Mutating an antibody Fv against a bacterial GTP-binding protein

The target was a GTP-binding protein from Pseudomonadota, possibly a single domain of it: MESVFIAGSITIKSLPSLFVEKLDSLIAANLAVVIGDANGVDRAVQSILDDRGAANVTVFCSGKVPRNNLGNWPVKEIYSTAEPGTKAFFTAKDMAMAETAELGLMLWDAKSTGTLSNVIELTRRGKKTVVFVNKMDAFTIIRGVQDLQNLLKVMSDGALDQAEKKIGLSAALRKLTQQQAGFSF

The starting Fv, numbered sequentially along each chain, was: VH: QVQLVESGGGVVQPGRSLRLSCAASGFTFSNYSMHWVRQAPGKGLEWVALIGLYGSNKYYADSVKGRFTISRDNSKNTVYLQVNTLRAEDTALYYCARNIDFLSSAFGYHMDYWGQGTLVTVSS VL: QSVLTQPPSVSAAPGQMVTISCSGSSSDYFYDLASWYQHLPGTAPKLLIYDADERPSGIPDRFSGSKSGTSVTLGITGLQTGDEADYYCGTFDSSSRSYVFGGGTKLTVL

Structure prediction before any mutation:
Amino acid sequence: MESVFIAGSITIKSLPSLFVEKLDSLIAANLAVVIGDANGVDRAVQSILDDRGAANVTVFCSGKVPRNNLGNWPVKEIYSTAEPGTKAFFTAKDMAMAETAELGLMLWDAKSTGTLSNVIELTRRGKKTVVFVNKMDAFTIIRGVQDLQNLLKVMSDGALDQAEKKIGLSAALRKLTQQQAGFSF
Amino acid sequence: QVQLVESGGGVVQPGRSLRLSCAASGFTFSNYSMHWVRQAPGKGLEWVALIGLYGSNKYYADSVKGRFTISRDNSKNTVYLQVNTLRAEDTALYYCARNIDFLSSAFGYHMDYWGQGTLVTVSS
Amino acid sequence: QSVLTQPPSVSAAPGQMVTISCSGSSSDYFYDLASWYQHLPGTAPKLLIYDADERPSGIPDRFSGSKSGTSVTLGITGLQTGDEADYYCGTFDSSSRSYVFGGGTKLTVL
Repeated sequence: MESVFIAGSITIKSLPSLFVEKLDSLIAANLAVVIGDANGVDRAVQSILDDRGAANVTVFCSGKVPRNNLGNWPVKEIYSTAEPGTKAFFTAKDMAMAETAELGLMLWDAKSTGTLSNVIELTRRGKKTVVFVNKMDAFTIIRGVQDLQNLLKVMSDGALDQAEKKIGLSAALRKLTQQQAGFSF
Repeated sequence: QVQLVESGGGVVQPGRSLRLSCAASGFTFSNYSMHWVRQAPGKGLEWVALIGLYGSNKYYADSVKGRFTISRDNSKNTVYLQVNTLRAEDTALYYCARNIDFLSSAFGYHMDYWGQGTLVTVSS
Repeated sequence: QSVLTQPPSVSAAPGQMVTISCSGSSSDYFYDLASWYQHLPGTAPKLLIYDADERPSGIPDRFSGSKSGTSVTLGITGLQTGDEADYYCGTFDSSSRSYVFGGGTKLTVL
């Protein structure tokens, strides 16, 4: 494994000590980091990467100028055929990161649908995702649809309703279950 | 070849202190988190402490909190365990162990190499 | 606080198969990051399985791990007399910031 897509909930402003411990380990291994330009987890992780002098980092942004690039790392500009400013336009960045990296690392508030969408997309691509669930203060590994279904049990009914509205969670899970049942050898 | 060599054990009276050391070789010590684990006579394994790469993240078992201190010196490839206010139940073989590398397990804590241990005996 | 429960002993004849279970309380959420260790008398413990079902380099595929709910299982097929040892599961409980071993299982090969 040579690259990791790091992302998380925009509502999380400070990183748990266990998450920072694992960031220190991946920096020591010189793993290639693929990260977005958002506030929240993206910015907090960028701050740690910069403080540690990490060089093997690429910042992805929608369009020309990243919102955050604290370590002045190389930028991957993502342009979408979707209209600028739309949800589909910003989703193109996340899809490009999920395609580029071999592994996912997510810090999740058990609510945000953007982070959940990243986990679903990496699972669809057959890529491991490690999720730190902030309210549970714990890591878990998502390798397939069963692990993802177990992860969803930490969500409140309100969070599940929002995920259904925003990303069509039931349909996404059904599609993923079909894919993995047919090709699970 | 990875090697971990513990030292500093001995026979001590209750209430006294010891400093255990673990000398590491055969790998880039500063890239690895390190553990102490102990085994009392006739008992199972009991985890004692963990220290992160930079020495600032430290975690302890409840049974030793406030009495034991883990530390490391990356310039000497050595991890330490200061064991204070020793009790009879602290009698054990103390192992040093390396946490698995990130490329093998991104986010697990797994002890992939162990030393042979140093014996601490707390007796009157 | 997590407690990992293992049977105290298991036995089987050479060539047979055993499983060793390791379970926590029903409130434990994630065993994805569990380990299995083999402890032969007079030696240091040895990592057999990490991340619930991964084998380190050099561990034969007759050792296997699996997970279900709050439980993990070590499977050993083709038992050999050299497999006679104590076996421990372990996991890091991030809520208590502590690593926890199970009580251990003594495997006897008859």

All structures and binding outcomes here were computed, and none was measured in an experiment.

The first round combined heavy N31I, heavy S33R and light R97Y, and predicted binding was far weaker. Heavy Asn31 (CDR-H1) had rested against target Ala28, and heavy Ser33 had hydrogen-bonded to target Glu21. Light Arg97 (CDR-L3) had lain against target Leu18 and formed a salt bridge with Asp137, which tyrosine cannot do. The mutant could not be placed reliably, and no single mutation could be blamed.

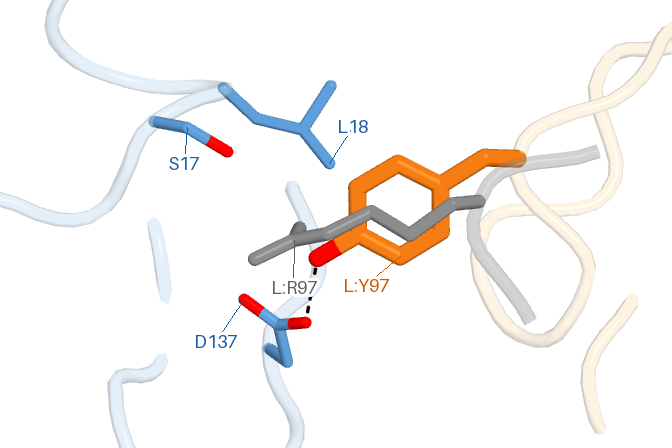
Light R97Y near target Ser17, Leu18 and Asp137, with the old side chain gray, the new one orange and target residues blue. In every panel, a dashed line is a polar contact in that particular model; a bond that most other predictions lack is treated as absent in the text.

Heavy S33N alone was predicted to be beneficial. Asparagine kept the hydrogen bond to target Glu21, and heavy Tyr109 (CDR-H3) now also bonded to and leaned against that glutamate, while heavy Gly108 lost a backbone bond to target Lys22. The longer amide may have helped arrange donors around the carboxylate. This became the parent sequence.

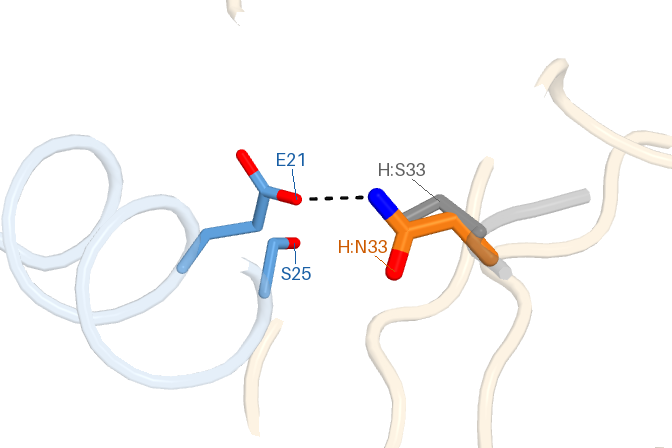
Heavy S33N beside target Glu21 and Ser25.

Heavy Y54R, in CDR-H2, was predicted to be neutral. Like tyrosine, arginine lay against target Asp24 and Arg52. A positive charge suits the first but repels the second, so the effects may have cancelled. The parent sequence was retained.

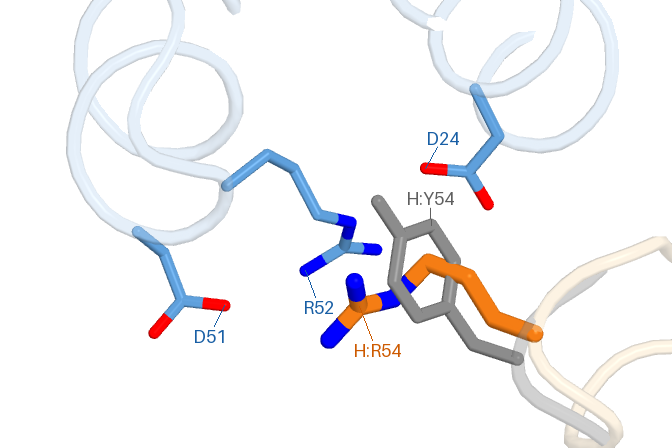
Heavy Y54R with target Asp24, Asp51 and Arg52.

With heavy S105A, in CDR-H3, the design was expected to be a weaker binder and was dropped. Neither side chain touched the target consistently. Hydrogen bonds shifted elsewhere, with those to target Ser17 and Phe139 lost and one to Thr140 gained, so the serine may have mattered through loop shape.

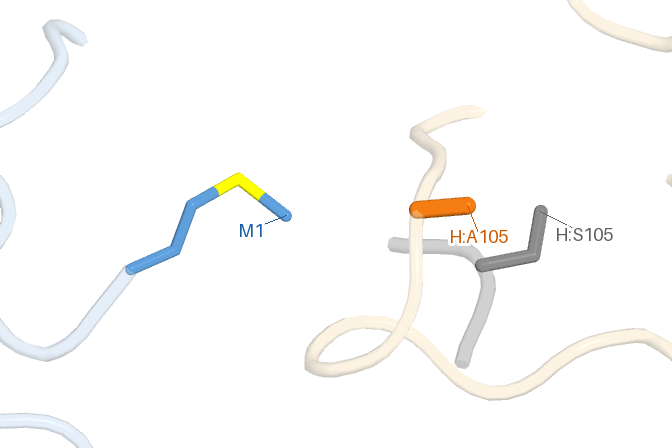
Heavy S105A with target Met1.

Heavy Y54R returned alongside light Y29I and D32P, and this design was predicted to bind more tightly. Heavy Arg54 kept the same neighbours. In CDR-L1, light Ile29 grazed target Thr140, Asn150 and Val154, where tyrosine had made no steady contact. Light Pro32 gave up the aspartate's salt bridge with target Arg143 and just reached Ile141. Because Y54R alone had been neutral, the light mutations probably contributed, perhaps through proline stiffening the loop. All three entered the parent sequence.

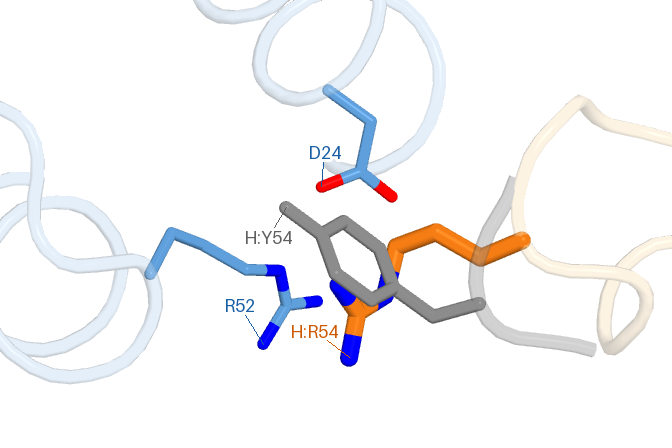
Heavy Y54R against target Asp24 and Arg52.

Heavy G52A, in CDR-H2, left predicted binding essentially unchanged. The added methyl turned a glancing contact with target Glu21 into a firmer one, and heavy Tyr59 gained a hydrogen bond to that residue. The extra contact brought no clear benefit, and the mutation was set aside.

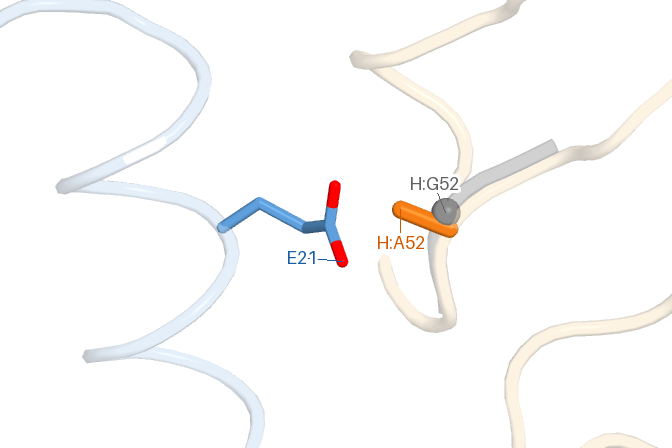
Heavy G52A next to target Glu21.

The combination of heavy N33S, G52A and H110N was also predicted to be neutral. Heavy residue 33 only brushed target Glu21 as either asparagine or serine, and heavy residue 110 (CDR-H3) stayed clear of the target. Heavy Ala52 again met Glu21, while heavy Asn57 and Tyr59 gained hydrogen bonds to it, possibly offsetting any cost of restoring serine. The parent sequence stood.

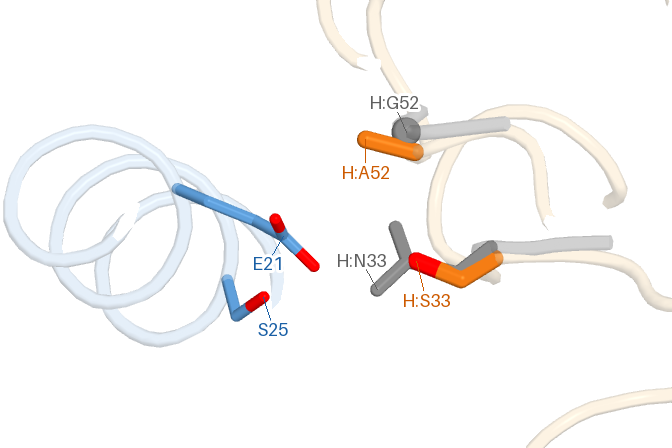
Heavy N33S and G52A near target Glu21 and Ser25.

Light Y31I made the design far less likely to bind, by the model, and was discarded. Neither residue had a steady target contact, yet light Ser94 and Arg97 lost hydrogen bonds to the backbone of target Phe139 and Asp137. Salt bridges appeared at target Lys128 and Asp147 without rescuing it. The tyrosine may have supported the light-chain loops from within.

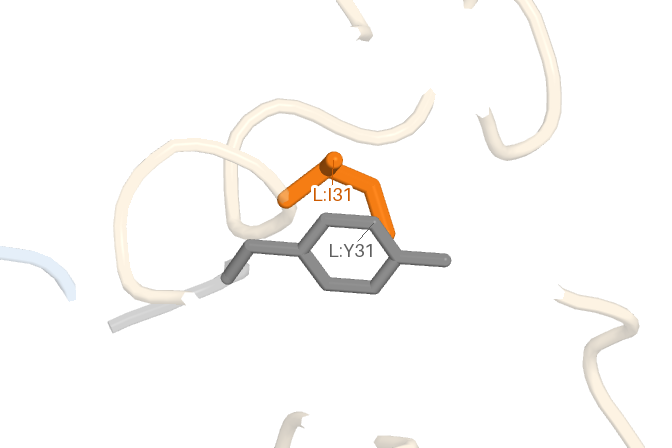
Light Y31I, with no target residue close enough to draw.

Predicted binding was weaker with heavy N33Q, heavy N57Q and light I29Y, so none was kept. Heavy Gln33 pressed against target Glu21, heavy Gln57 touched target Ser17 without the asparagine's bond to its backbone, and light Tyr29 skimmed only target Asn150. Heavy Tyr109 also lost its bond to Glu21. The longer amides may have fitted this polar cluster poorly, though the mutations were not separated.

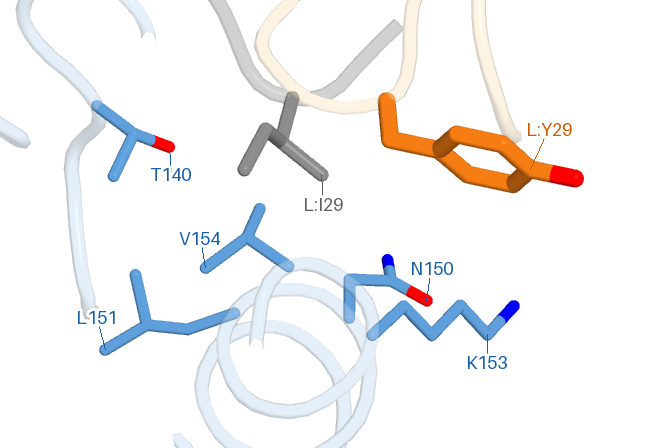
Light I29Y with target Thr140, Asn150, Leu151, Lys153 and Val154.

Heavy G52A and H110N, now joined by light D28Y, gave what was expected to be a stronger binder. Heavy Ala52 sat against target Glu21, heavy Tyr59 bonded to it, and light Phe92 reached target Phe139. Neither heavy residue 110 nor light residue 28 (CDR-L1) contacted the target, before or after. Similar gains had appeared in the neutral seventh round, so contacts did not explain the improvement. Keeping heavy Asn33, adding light Tyr28, or both may have mattered. This became the parent sequence.

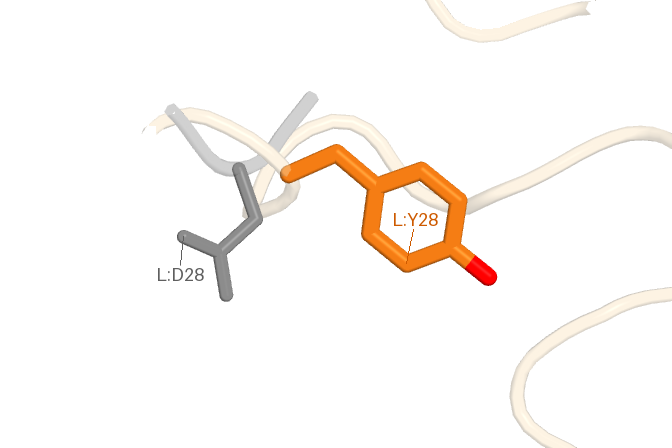
Light D28Y, with no target residue within drawing range.

Heavy N33D was predicted to be deleterious and was not adopted. Asparagine had hydrogen-bonded to target Glu21, whereas the similarly sized aspartate set a negative charge beside it, a likely source of repulsion. Heavy Ala106 and Phe107 also lost their backbone bonds to target Lys22.

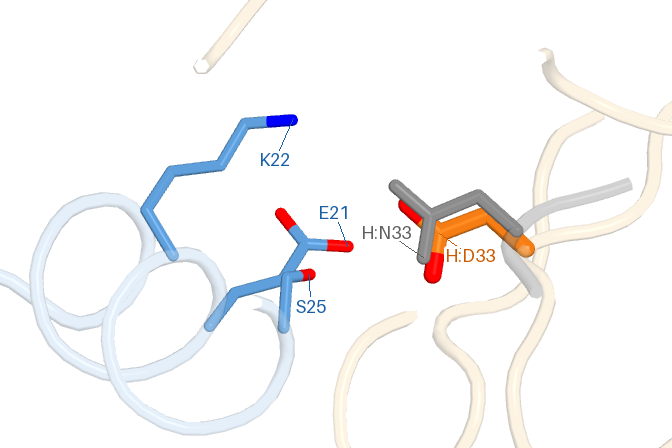
Heavy N33D among target Glu21, Lys22 and Ser25.

With light R97D, the design was predicted to bind far more weakly. Arginine had lain along target Leu18 and held Asp137 by both a salt bridge and a bond to its backbone. Aspartate lost these and faced a like charge, which probably explains the drop. Even the salt bridge from heavy Arg54 to target Asp24 disappeared. Light Arg97 stayed.

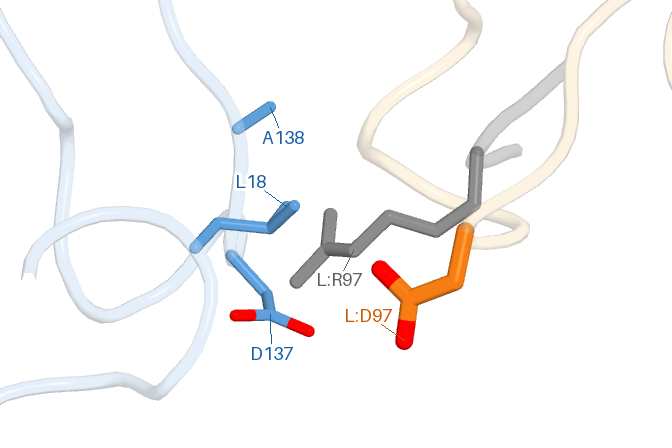
Light R97D near target Leu18, Asp137 and Ala138.

Heavy R54E, heavy Y109W and light I29Q together were predicted to be strongly deleterious. In the parent sequence, heavy Arg54 had paired with target Asp24, heavy Tyr109 had bonded to target Glu21 and touched Phe139, and the light Ile29 backbone had bonded to target Thr140. Charge reversal or tryptophan's bulk could have been responsible, but no dependable complex emerged to show which mutation mattered. All were dropped.

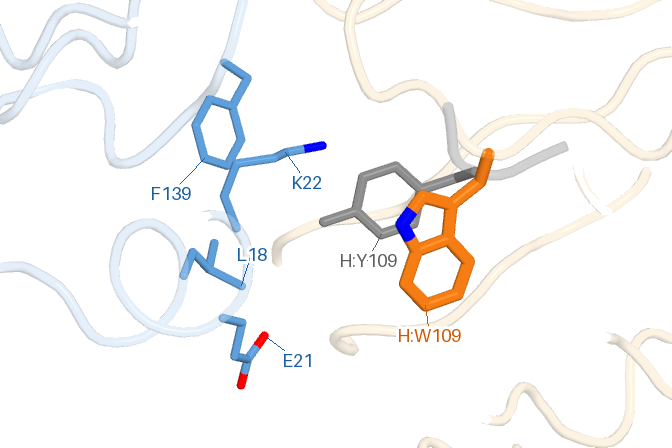
Heavy Y109W with target Leu18, Glu21, Lys22 and Phe139.

A design carrying heavy L53R, heavy Y59N and light A52W was expected to be a much weaker binder and was rejected. Heavy Leu53 had rested on target Asp24, heavy Tyr59 had spanned target Leu18 and Glu21, and light Ala52 (CDR-L2) had grazed target Arg143. Asparagine lacks tyrosine's reach and the other replacements add bulk, but the uncertain binding geometry left the cause unresolved.

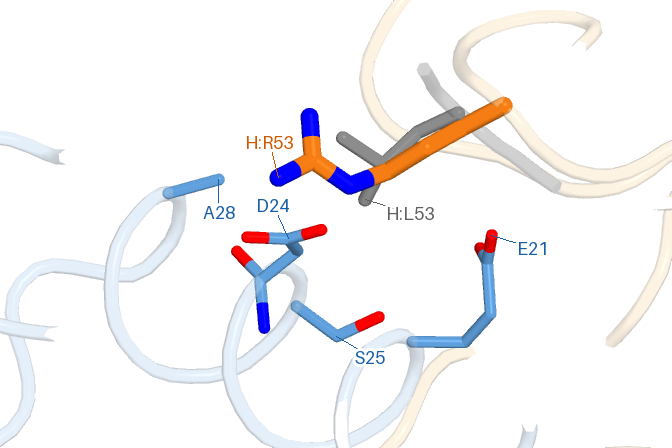
Heavy L53R near target Glu21, Asp24, Ser25 and Ala28.

Heavy F102E, in CDR-H3, weakened predicted binding and was not kept. The ring had nestled among target Ser25, Leu26, Leu31 and Leu103. Glutamate retained Ser25 and gained a salt bridge with target Lys22 but left the leucines. The new charge pair apparently could not repay the lost hydrophobic burial.

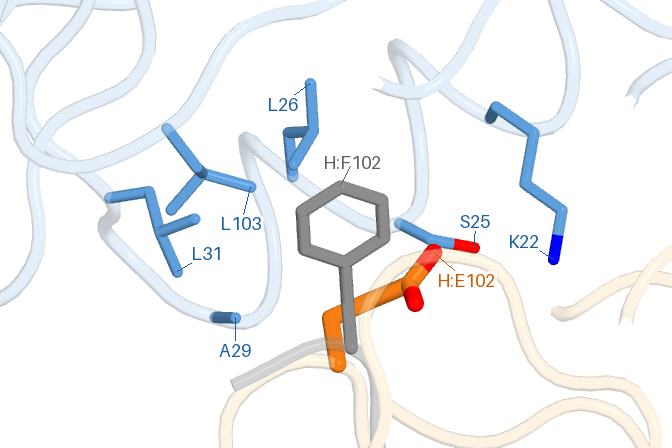
Heavy F102E with target Lys22, Ser25, Leu26, Ala29, Leu31 and Leu103.

Heavy Y109F was less likely to bind, by the model, leaving the parent sequence unchanged. Without its hydroxyl, the ring lost the hydrogen bond to target Glu21 and lay against Leu18 instead of Glu21 and Phe139. The hydroxyl seems to have anchored it.

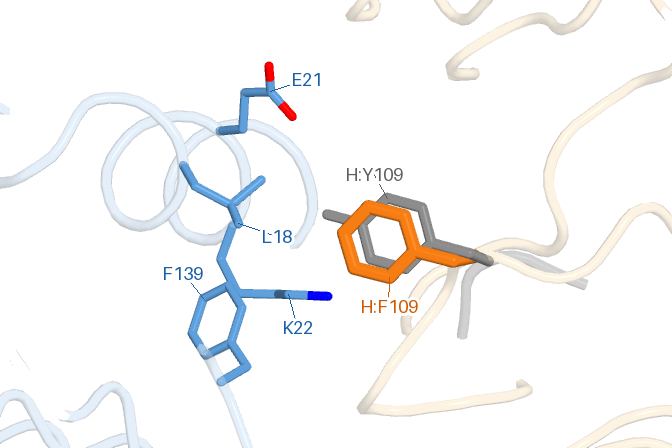
Heavy Y109F among target Leu18, Glu21, Lys22 and Phe139.

The best design came from the tenth round and carried heavy S33N, G52A, Y54R and H110N with light D28Y, Y29I and D32P. Its interface was modelled with confidence, and it was predicted to bind far more tightly than the start: VH: QVQLVESGGGVVQPGRSLRLSCAASGFTFSNYNMHWVRQAPGKGLEWVALIALRGSNKYYADSVKGRFTISRDNSKNTVYLQVNTLRAEDTALYYCARNIDFLSSAFGYNMDYWGQGTLVTVSS VL: QSVLTQPPSVSAAPGQMVTISCSGSSSYIFYPLASWYQHLPGTAPKLLIYDADERPSGIPDRFSGSKSGTSVTLGITGLQTGDEADYYCGTFDSSSRSYVFGGGTKLTVL

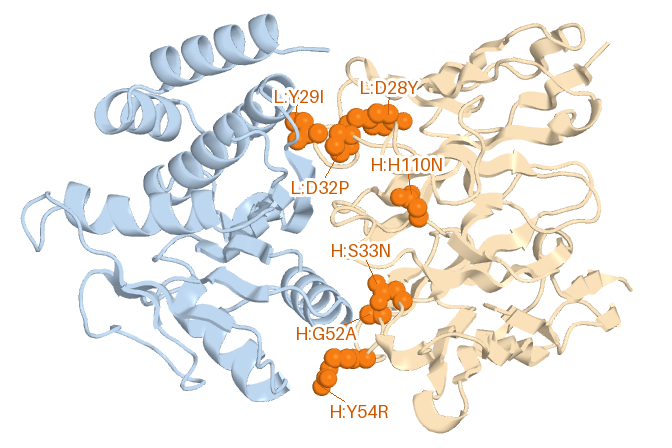
The final complex, with the target pale blue, the binder pale orange and side chains differing from the start as orange spheres.

Overall, the predictions favored neutral hydrogen-bond donors around target Glu21, particularly heavy Asn33 and Tyr109, joined by heavy Asn57 and Tyr59. They favored a large hydrophobic side chain at heavy 102 for the target's leucine patch, and a long, positive one at light 97 for target Asp137. Heavy Phe107 and light Phe30 covered the target strand around Phe139, though neither was varied, while heavy 54 accepted tyrosine or arginine. They disfavored negative charge beside target Glu21 or Asp137, trading hydrophobic burial for a salt bridge, and removing the heavy Tyr109 hydroxyl. They also favored keeping heavy Ser105 and light Tyr31, even though neither steadily touched the target.